The target is the DUF7166 domain-containing protein from Staphylococcus.

Target sequence: MEQEQKDVIQDIYTTLGTTVGDKATEYEHHFKEGHNEWTETVDREQNLQAIIEWAIQQIENNFDGVK

Starting nanobody, numbered sequentially: EVQLVESGGGVVQPGRSLRLSCAASGFTFSYYTMHWVRQAPGKGLEWIGNIYFNGNANYNPSLKSLVTISRDDSTNTLYLQMNSLRAEDTAIYYCARRYIDEGFNILDYWGKGTLVTVSS

Structure prediction before any mutation:
């Protein structure tokens, strides 16, 4: 396995592990649209959704044949 | 390649309802949060709302009573139901896909839009 792929797996593992123990109910998410950047407070469901989507995107972007 | 194609726009009378569709292809639609955004003539973009892959939707508070977002993962289609249409709802309506890029939530792919004109 390439080092870059190992780093991606480690990032996913660490993020999911942190998420398992997280009990917060409000999270700050960063948004970007064109040249504008802002933050919004999101609830736990929105945060979990984003983490799952992020993990899927990491797998899709760094490992061939996953779909 | 990722493609999003809106349809269902047209000319409608005030007070009527309209349902827009967004056909998605080139990605696993069921894994993504999807958004609706509109742009009235000469105005900036206005966020309408989104829908998570579990089917829960969030709305712009100013539009919440007028719109409903739904999705059908078996047909890769996103929907926008609009009720009690007004002249100010005249706009190009876009669907867009959420992507998380290095810690930022962005809309990375957009459809070409479908025009809705509300006029008597």
């Amino acid at each position: 396995m390439e080092q870059e792929q190992k780093d991606v797996i480690q990032d996913i593992y660490t993020t999911l592990g942190t998420t398992v123990g997280d009990k917060a109910t409000e999270y700050e998410h960063h948004f970007k649209e064109g040249h504008n950047e802002w933050t919004e407070t999101v609830d736990r469901e929105q945060n979990l959704q984003a983490i799952i989507e992020w993990a899927i995107q990491q797998i899709e972007n760094n490992f061939d044949g996953v779909k | 390649e990722v493609q999003l194609v809106e349809s269902g726009g047209g000319v409608v009378q005030p007070g009527r309802s309209l349902r827009l569709s967004c056909a998605a292809s080139g990605f696993t639609f069921s894994y993504y949060t999807m958004h609706w955004v509109r742009q009235a003539p000469g105005k900036g973009l206005e966020w309408i709302g989104n829908i998570y892959f579990n089917g829960n939707a969030n709305y712009n508070p100013s539009l919440k009573s007028l719109v409903t977002i739904s999705r059908d993962d078996s047909t890769n289609t996103l929907y926008l139901q609009m009720n009690s249409l007004r002249a100010e709802d005249t706009a190009i309506y876009y669907c867009a896909r959420r992507y998380i890029d290095e810690g930022f939530n962005i809309l990375d792919y957009w459809g070409k839009g479908t025009l809705v004109t509300v006029s008597s």

Every structure and binding outcome here is a computed prediction, not a measurement.

## Variant 1

Problem: The starting nanobody, our template, has no reliable pose, so its contacts are unknown. After F53L, R98E and F104Y, how well does it bind?

Solution: Probably less well, the prediction says. The variant's pose is also uncertain, so contacts cannot explain why.

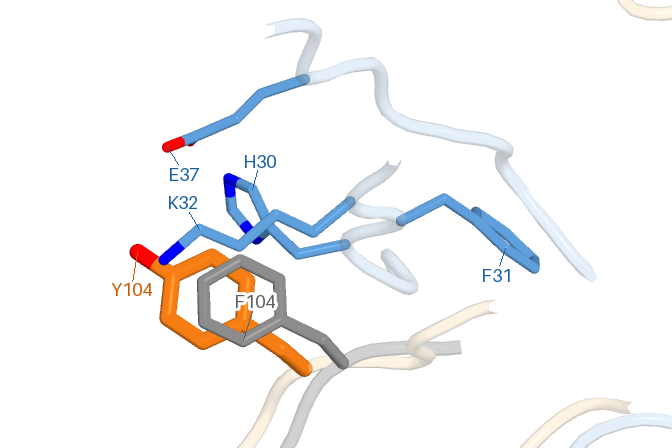
F104Y near target H30, F31, K32 and E37, with the old side chain gray, the new orange and the target blue. These views use one predicted model apiece and draw its polar contacts as dashes; some don't hold up in repeat predictions, and the text doesn't count them.

## Variant 2

Problem: Y52N replaces a CDR2 tyrosine of unknown contacts. Which binds more strongly, variant or template?

Solution: Neither; their predictions look equivalent. Trading the ring for a small amide leaves the pose unresolved, and the template stays.

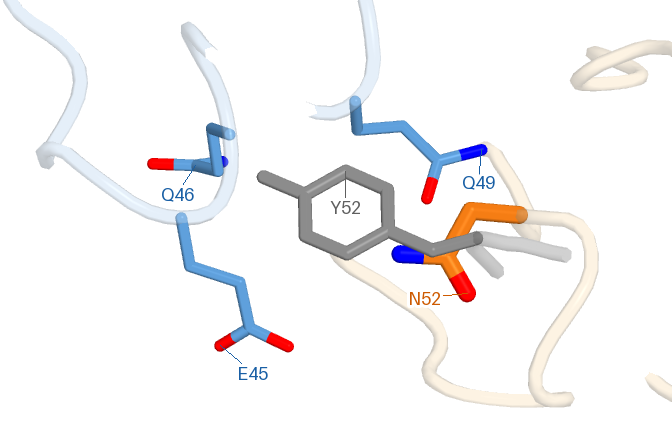
Y52N near target E45, Q46 and Q49.

## Variant 3

Problem: How does binding shift, if at all, when Y32E and N105R add charges to CDR1 and CDR3?

Solution: Predicted binding shifts downward. With neither design reliably placed, the cause is unclear.

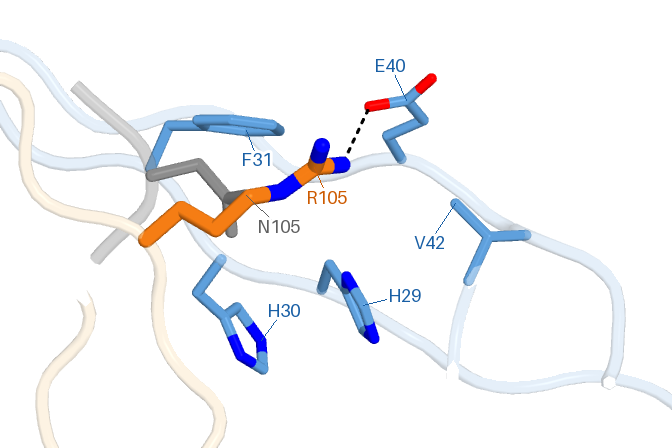
N105R near target H29, H30 and F31.

## Variant 4

Problem: After T33Y, F104E and N105V, which add a ring to CDR1 and remove one from CDR3, how well does the nanobody bind?

Solution: Less well than before, by prediction. No trustworthy pose emerges to suggest a reason.

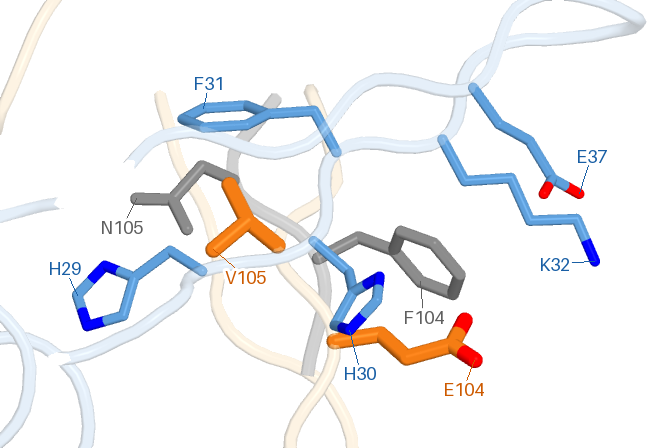
N105V and F104E near target H29 to K32 and E37.

## Variant 5

Problem: Rank F53L with F104Y against the template: which binds more strongly?

Solution: They are predicted to be about equal, and the template stays. The pose remains uncertain, but variant 1 differs only by R98E, which points to that glutamate as its liability.

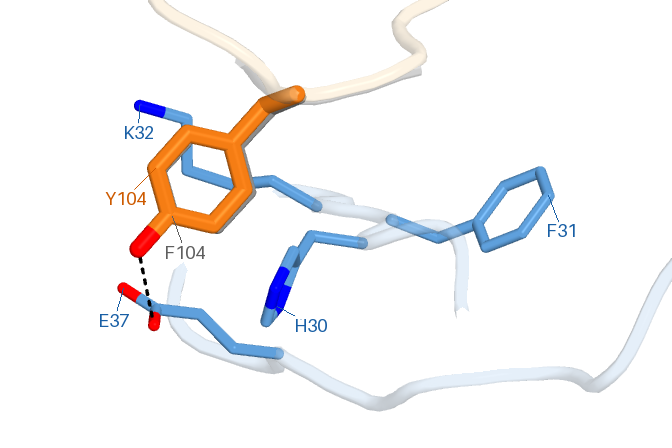
F104Y beside target H30, F31, K32 and E37.

## Variant 6

Problem: Does binding shift with Y32H in CDR1 and R98F and N105Q in CDR3?

Solution: Computed binding falls. There are no dependable contacts to interpret, and no mutation can be singled out.

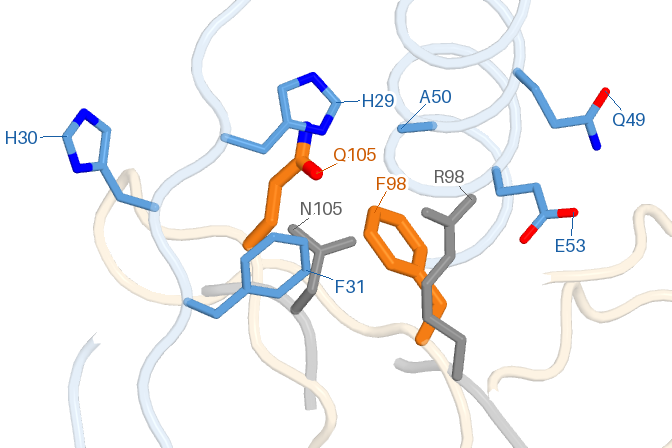
N105Q and R98F near target H29, F31, Q49 and E53.

## Variant 7

Problem: After Y52Q, Y99L and N105S shrink side chains in CDR2 and CDR3, how well does the nanobody bind?

Solution: It is expected to bind less well. Its placement is too uncertain to explain the drop.

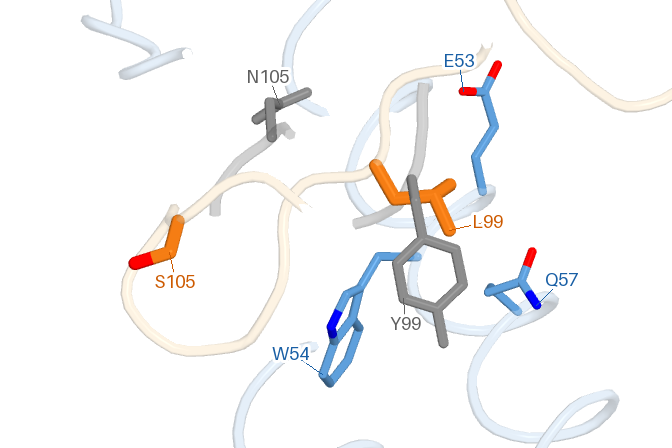
N105S and Y99L near target E53, W54 and Q57, with the old binder overlaid on the new pose.

## Variant 8

Problem: Y32R, N58K and N105H alter every CDR, at residues with unknown partners. Which binds more strongly, variant or template?

Solution: The variant is predicted to be far stronger and becomes the template, now with a defined pose. Binder H105 rests against target H29 and F31, while its backbone hydrogen-bonds to those of target H30 and K32, as paired strands do. Binder R32 only grazes target E53 and Q57, as binder K58 does target E40 to V42 and Q46. H105 looks like an anchor, though its effect is not isolated.

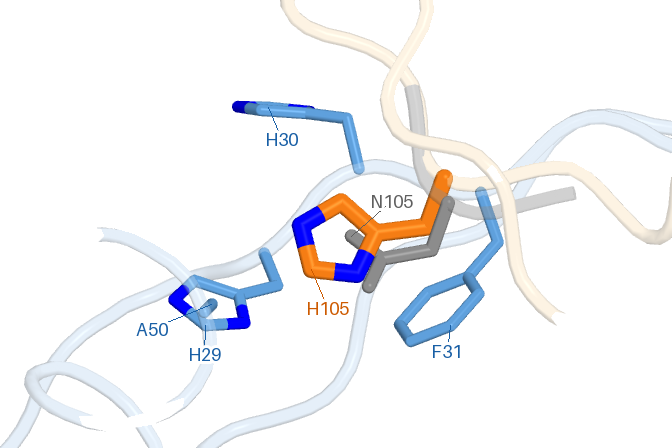
N105H near target H29, H30, F31 and A50.

## Variant 9

Problem: Binder N54 hydrogen-bonds to target E45 and touches Q49. Binder I100 lies against target A50 and W54, its backbone bonded to Q57. How does binding shift with N54K and I100R?

Solution: Downward, in the prediction. K54 finds no stable partner, and R100 keeps target W54 and Q57 but loses A50. Both long, charged replacements plausibly fit less snugly.

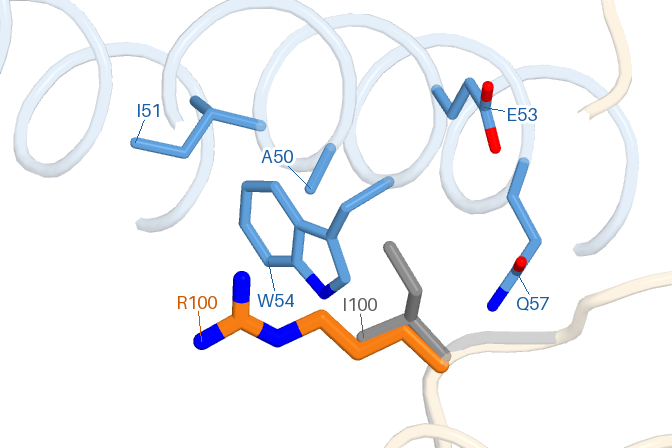
I100R near target A50, E53, W54 and Q57.

## Variant 10

Problem: Binder N56 hydrogen-bonds to target E45, and binder F104 covers target H30, F31, K32 and E37. After N56S and F104Y, how well does the nanobody bind?

Solution: Better, by prediction, and both mutations are kept. S56 bonds to target Q46, while Y104 leans on target K32. Binder H35 reaches target F31, and binder N50 and Y52 bond to target E40. This rearranged polar network may explain the gain.

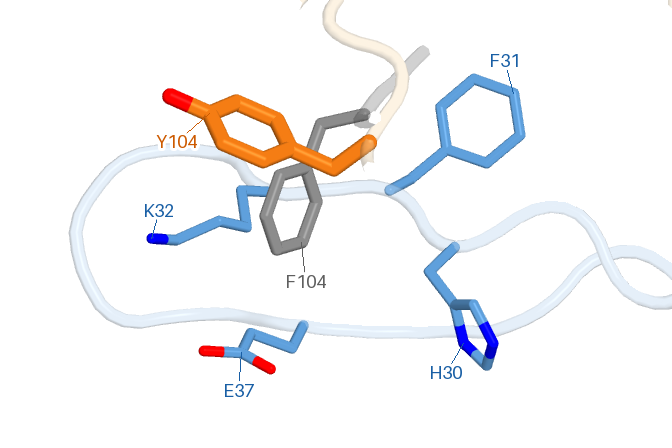
F104Y with target H30, F31, K32 and E37.

## Variant 11

Problem: Binder L107 only brushes target F31 and E33. Which binds more strongly, L107F or the template?

Solution: The variant is computed to be stronger and becomes the template. F107 settles against target F31 and W38, suggesting that a larger, aromatic side chain suits this patch. Elsewhere, binder K58 gains a salt bridge to target E40, binder N50 and Y52 lose their bonds to it, and binder R32 loses a bridge to target E53.

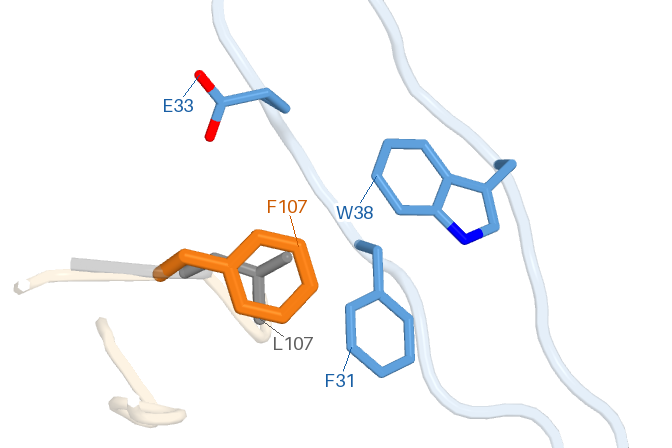
L107F near target F31, E33 and W38.

## Variant 12

Problem: Binder Y31 touches target I56, binder F53 lies across target Q49, I52 and E53, and binder R98 salt-bridges to E53. How does binding shift with Y31H, F53L and R98G?

Solution: Predicted binding shifts upward, and all three carry forward. H31 keeps target I56, L53 keeps target E53, and G98 hardly reaches it. Binder R32 takes over that salt bridge, and binder W47 meets target F31 and W38. Removing the bulky arginine may let the nanobody resettle, outweighing losses such as the bridge from binder K58 to target E40.

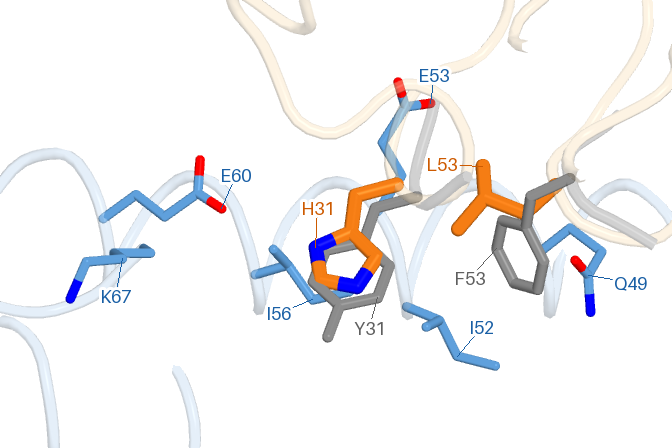
F53L and Y31H near target Q49, I52, E53 and I56.

## Variant 13

Problem: Binder H35 touches target F31, binder Y99 lies on target Q57 and hydrogen-bonds to N61, and binder G103 skims target H30. After H35W, Y99D and G103S, how well does the nanobody bind?

Solution: Less well, as modelled. W35 and S103 keep similar contacts, but D99 loses target N61 and scarcely meets Q57. Aspartate may be too short here, though binder W47 also parts from target F31 and W38.

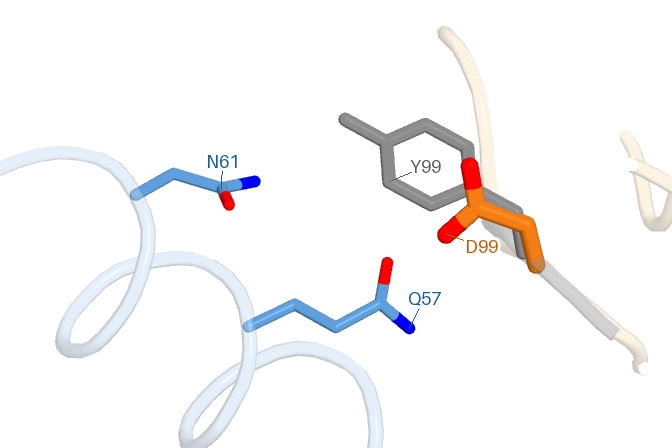
Y99D near target Q57 and N61.

## Variant 14

Problem: Binder H31 touches target I56, binder Y52 meets target Q46 and Q49, and binder H105 engages target H29 to K32. Which binds more strongly, the template or a variant with H31F, Y52S and H105Q?

Solution: The template, by a large predicted margin. F31 retains target I56, but S52 loses target Q46. Q105 keeps the hydrogen bonds yet no longer nestles against target H29. Losing the rings at 52 and 105 may cost important packing.

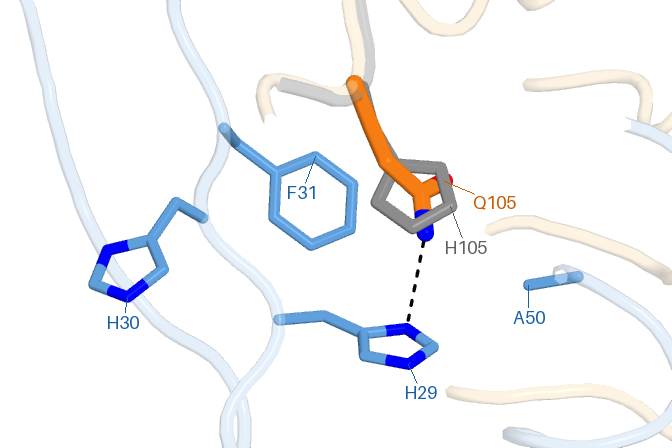
H105Q near target H29, H30 and F31.

## Variant 15

Problem: Binder R32 salt-bridges to target E53, which binder L53 also touches, and the backbone of binder A57 bonds to target Q46. How does binding shift with R32N, L53N and A57Q?

Solution: It is predicted to decline. Binder Q57 preserves the backbone bond and N53 hydrogen-bonds to target Q49, but N32 only skims target E53. The lost charge pair is a likely contributor.

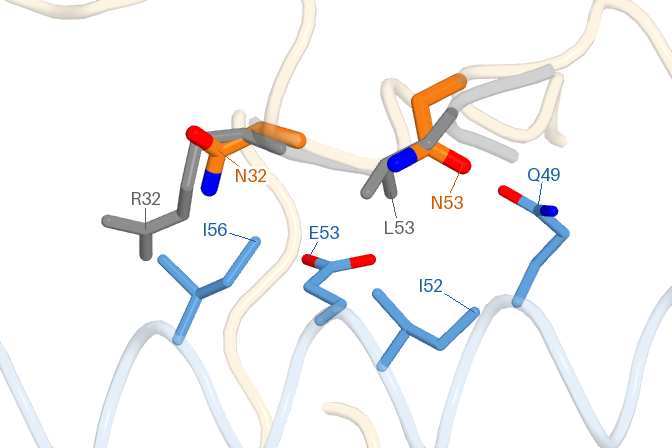
L53N and R32N near target Q49, I52, E53 and I56.

## Variant 16

Problem: Binder H105 pairs with the target strand, and binder F107 sits against target E33 and W38. After H105P and F107L, how well does the nanobody bind?

Solution: Far less well, by prediction. P105 keeps target F31 and K32 but loses H29 and the backbone bond to H30, consistent with proline lacking an amide hydrogen. L107 loses target W38, and binder R32 its salt bridge. Both mutations may contribute.

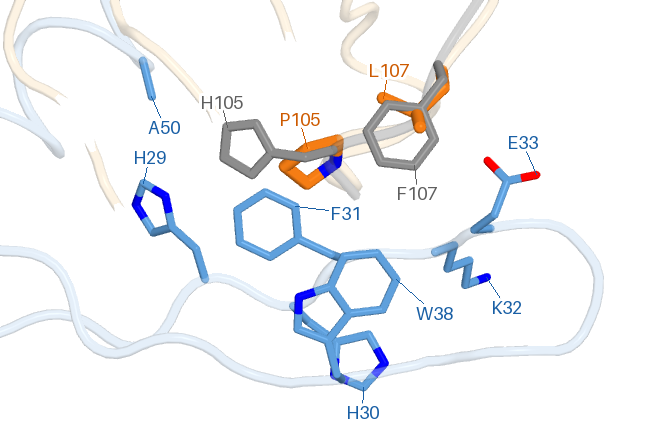
H105P and F107L near target H29 to E33 and W38.

## Variant 17

Problem: Binder T33 hydrogen-bonds to target E53 through side chain and backbone. Binder K58 lies along target E40 and V42, bonding to the T41 backbone. Which binds more strongly, T33N with K58Q or the template?

Solution: Neither; they look equivalent in the prediction, and the template stays. N33 keeps only the backbone bond and Q58 makes glancing contacts, suggesting that the lost interactions matter little.

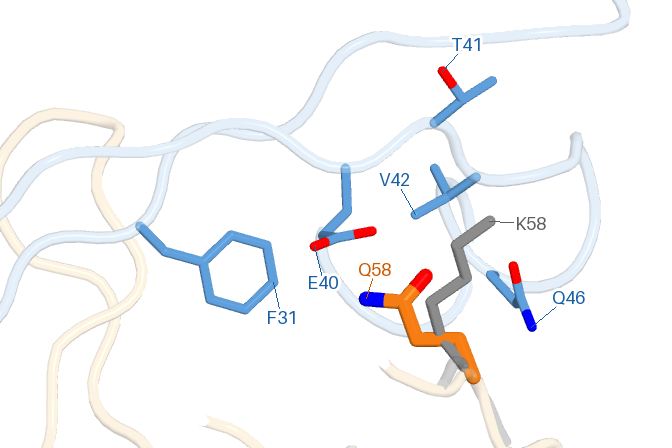
K58Q near target E40, T41, V42 and Q46.

## What does this target want?

The best predicted binder is variant 12, far ahead of the start. It carries Y31H, Y32R, F53L, N56S, N58K, R98G, F104Y, N105H and L107F.

Final sequence: EVQLVESGGGVVQPGRSLRLSCAASGFTFSHRTMHWVRQAPGKGLEWIGNIYLNGSAKYNPSLKSLVTISRDDSTNTLYLQMNSLRAEDTAIYYCARGYIDEGYHIFDYWGKGTLVTVSS

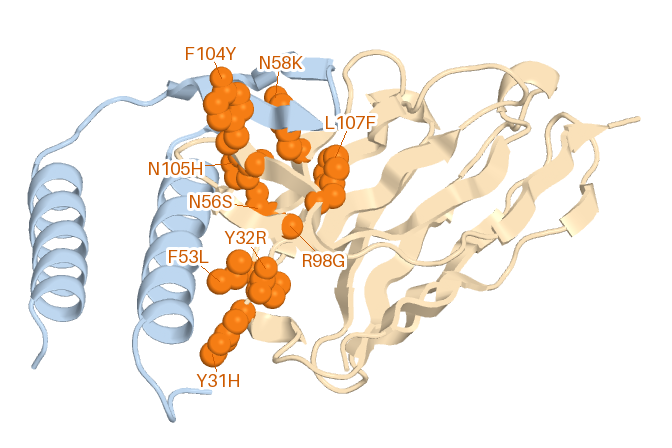
The final complex, target pale blue and binder pale orange, with side chains changed from the start as orange spheres.

Along the target's strands, the predictions favor histidine at binder 105, its ring against target H29 and F31 and its backbone paired with H30 and K32. They also favor aromatic residues, binder F107 and framework W47, beside target W38.

Along the helix, they favor arginine at binder 32 for target E53, isoleucine at 100 for target A50 and W54, and tyrosine at 99 for target Q57 and N61. Binder Y52 and the small, polar N54 and S56 suit target E45, Q46 and Q49.

They argue against proline at binder 105, acids at 98 or 99, long basic side chains at 54 and 100, and giving up the R32 salt bridge. Most of these preferences are inferred from grouped mutations, with the gain from L107F and the cost of R98E the best isolated.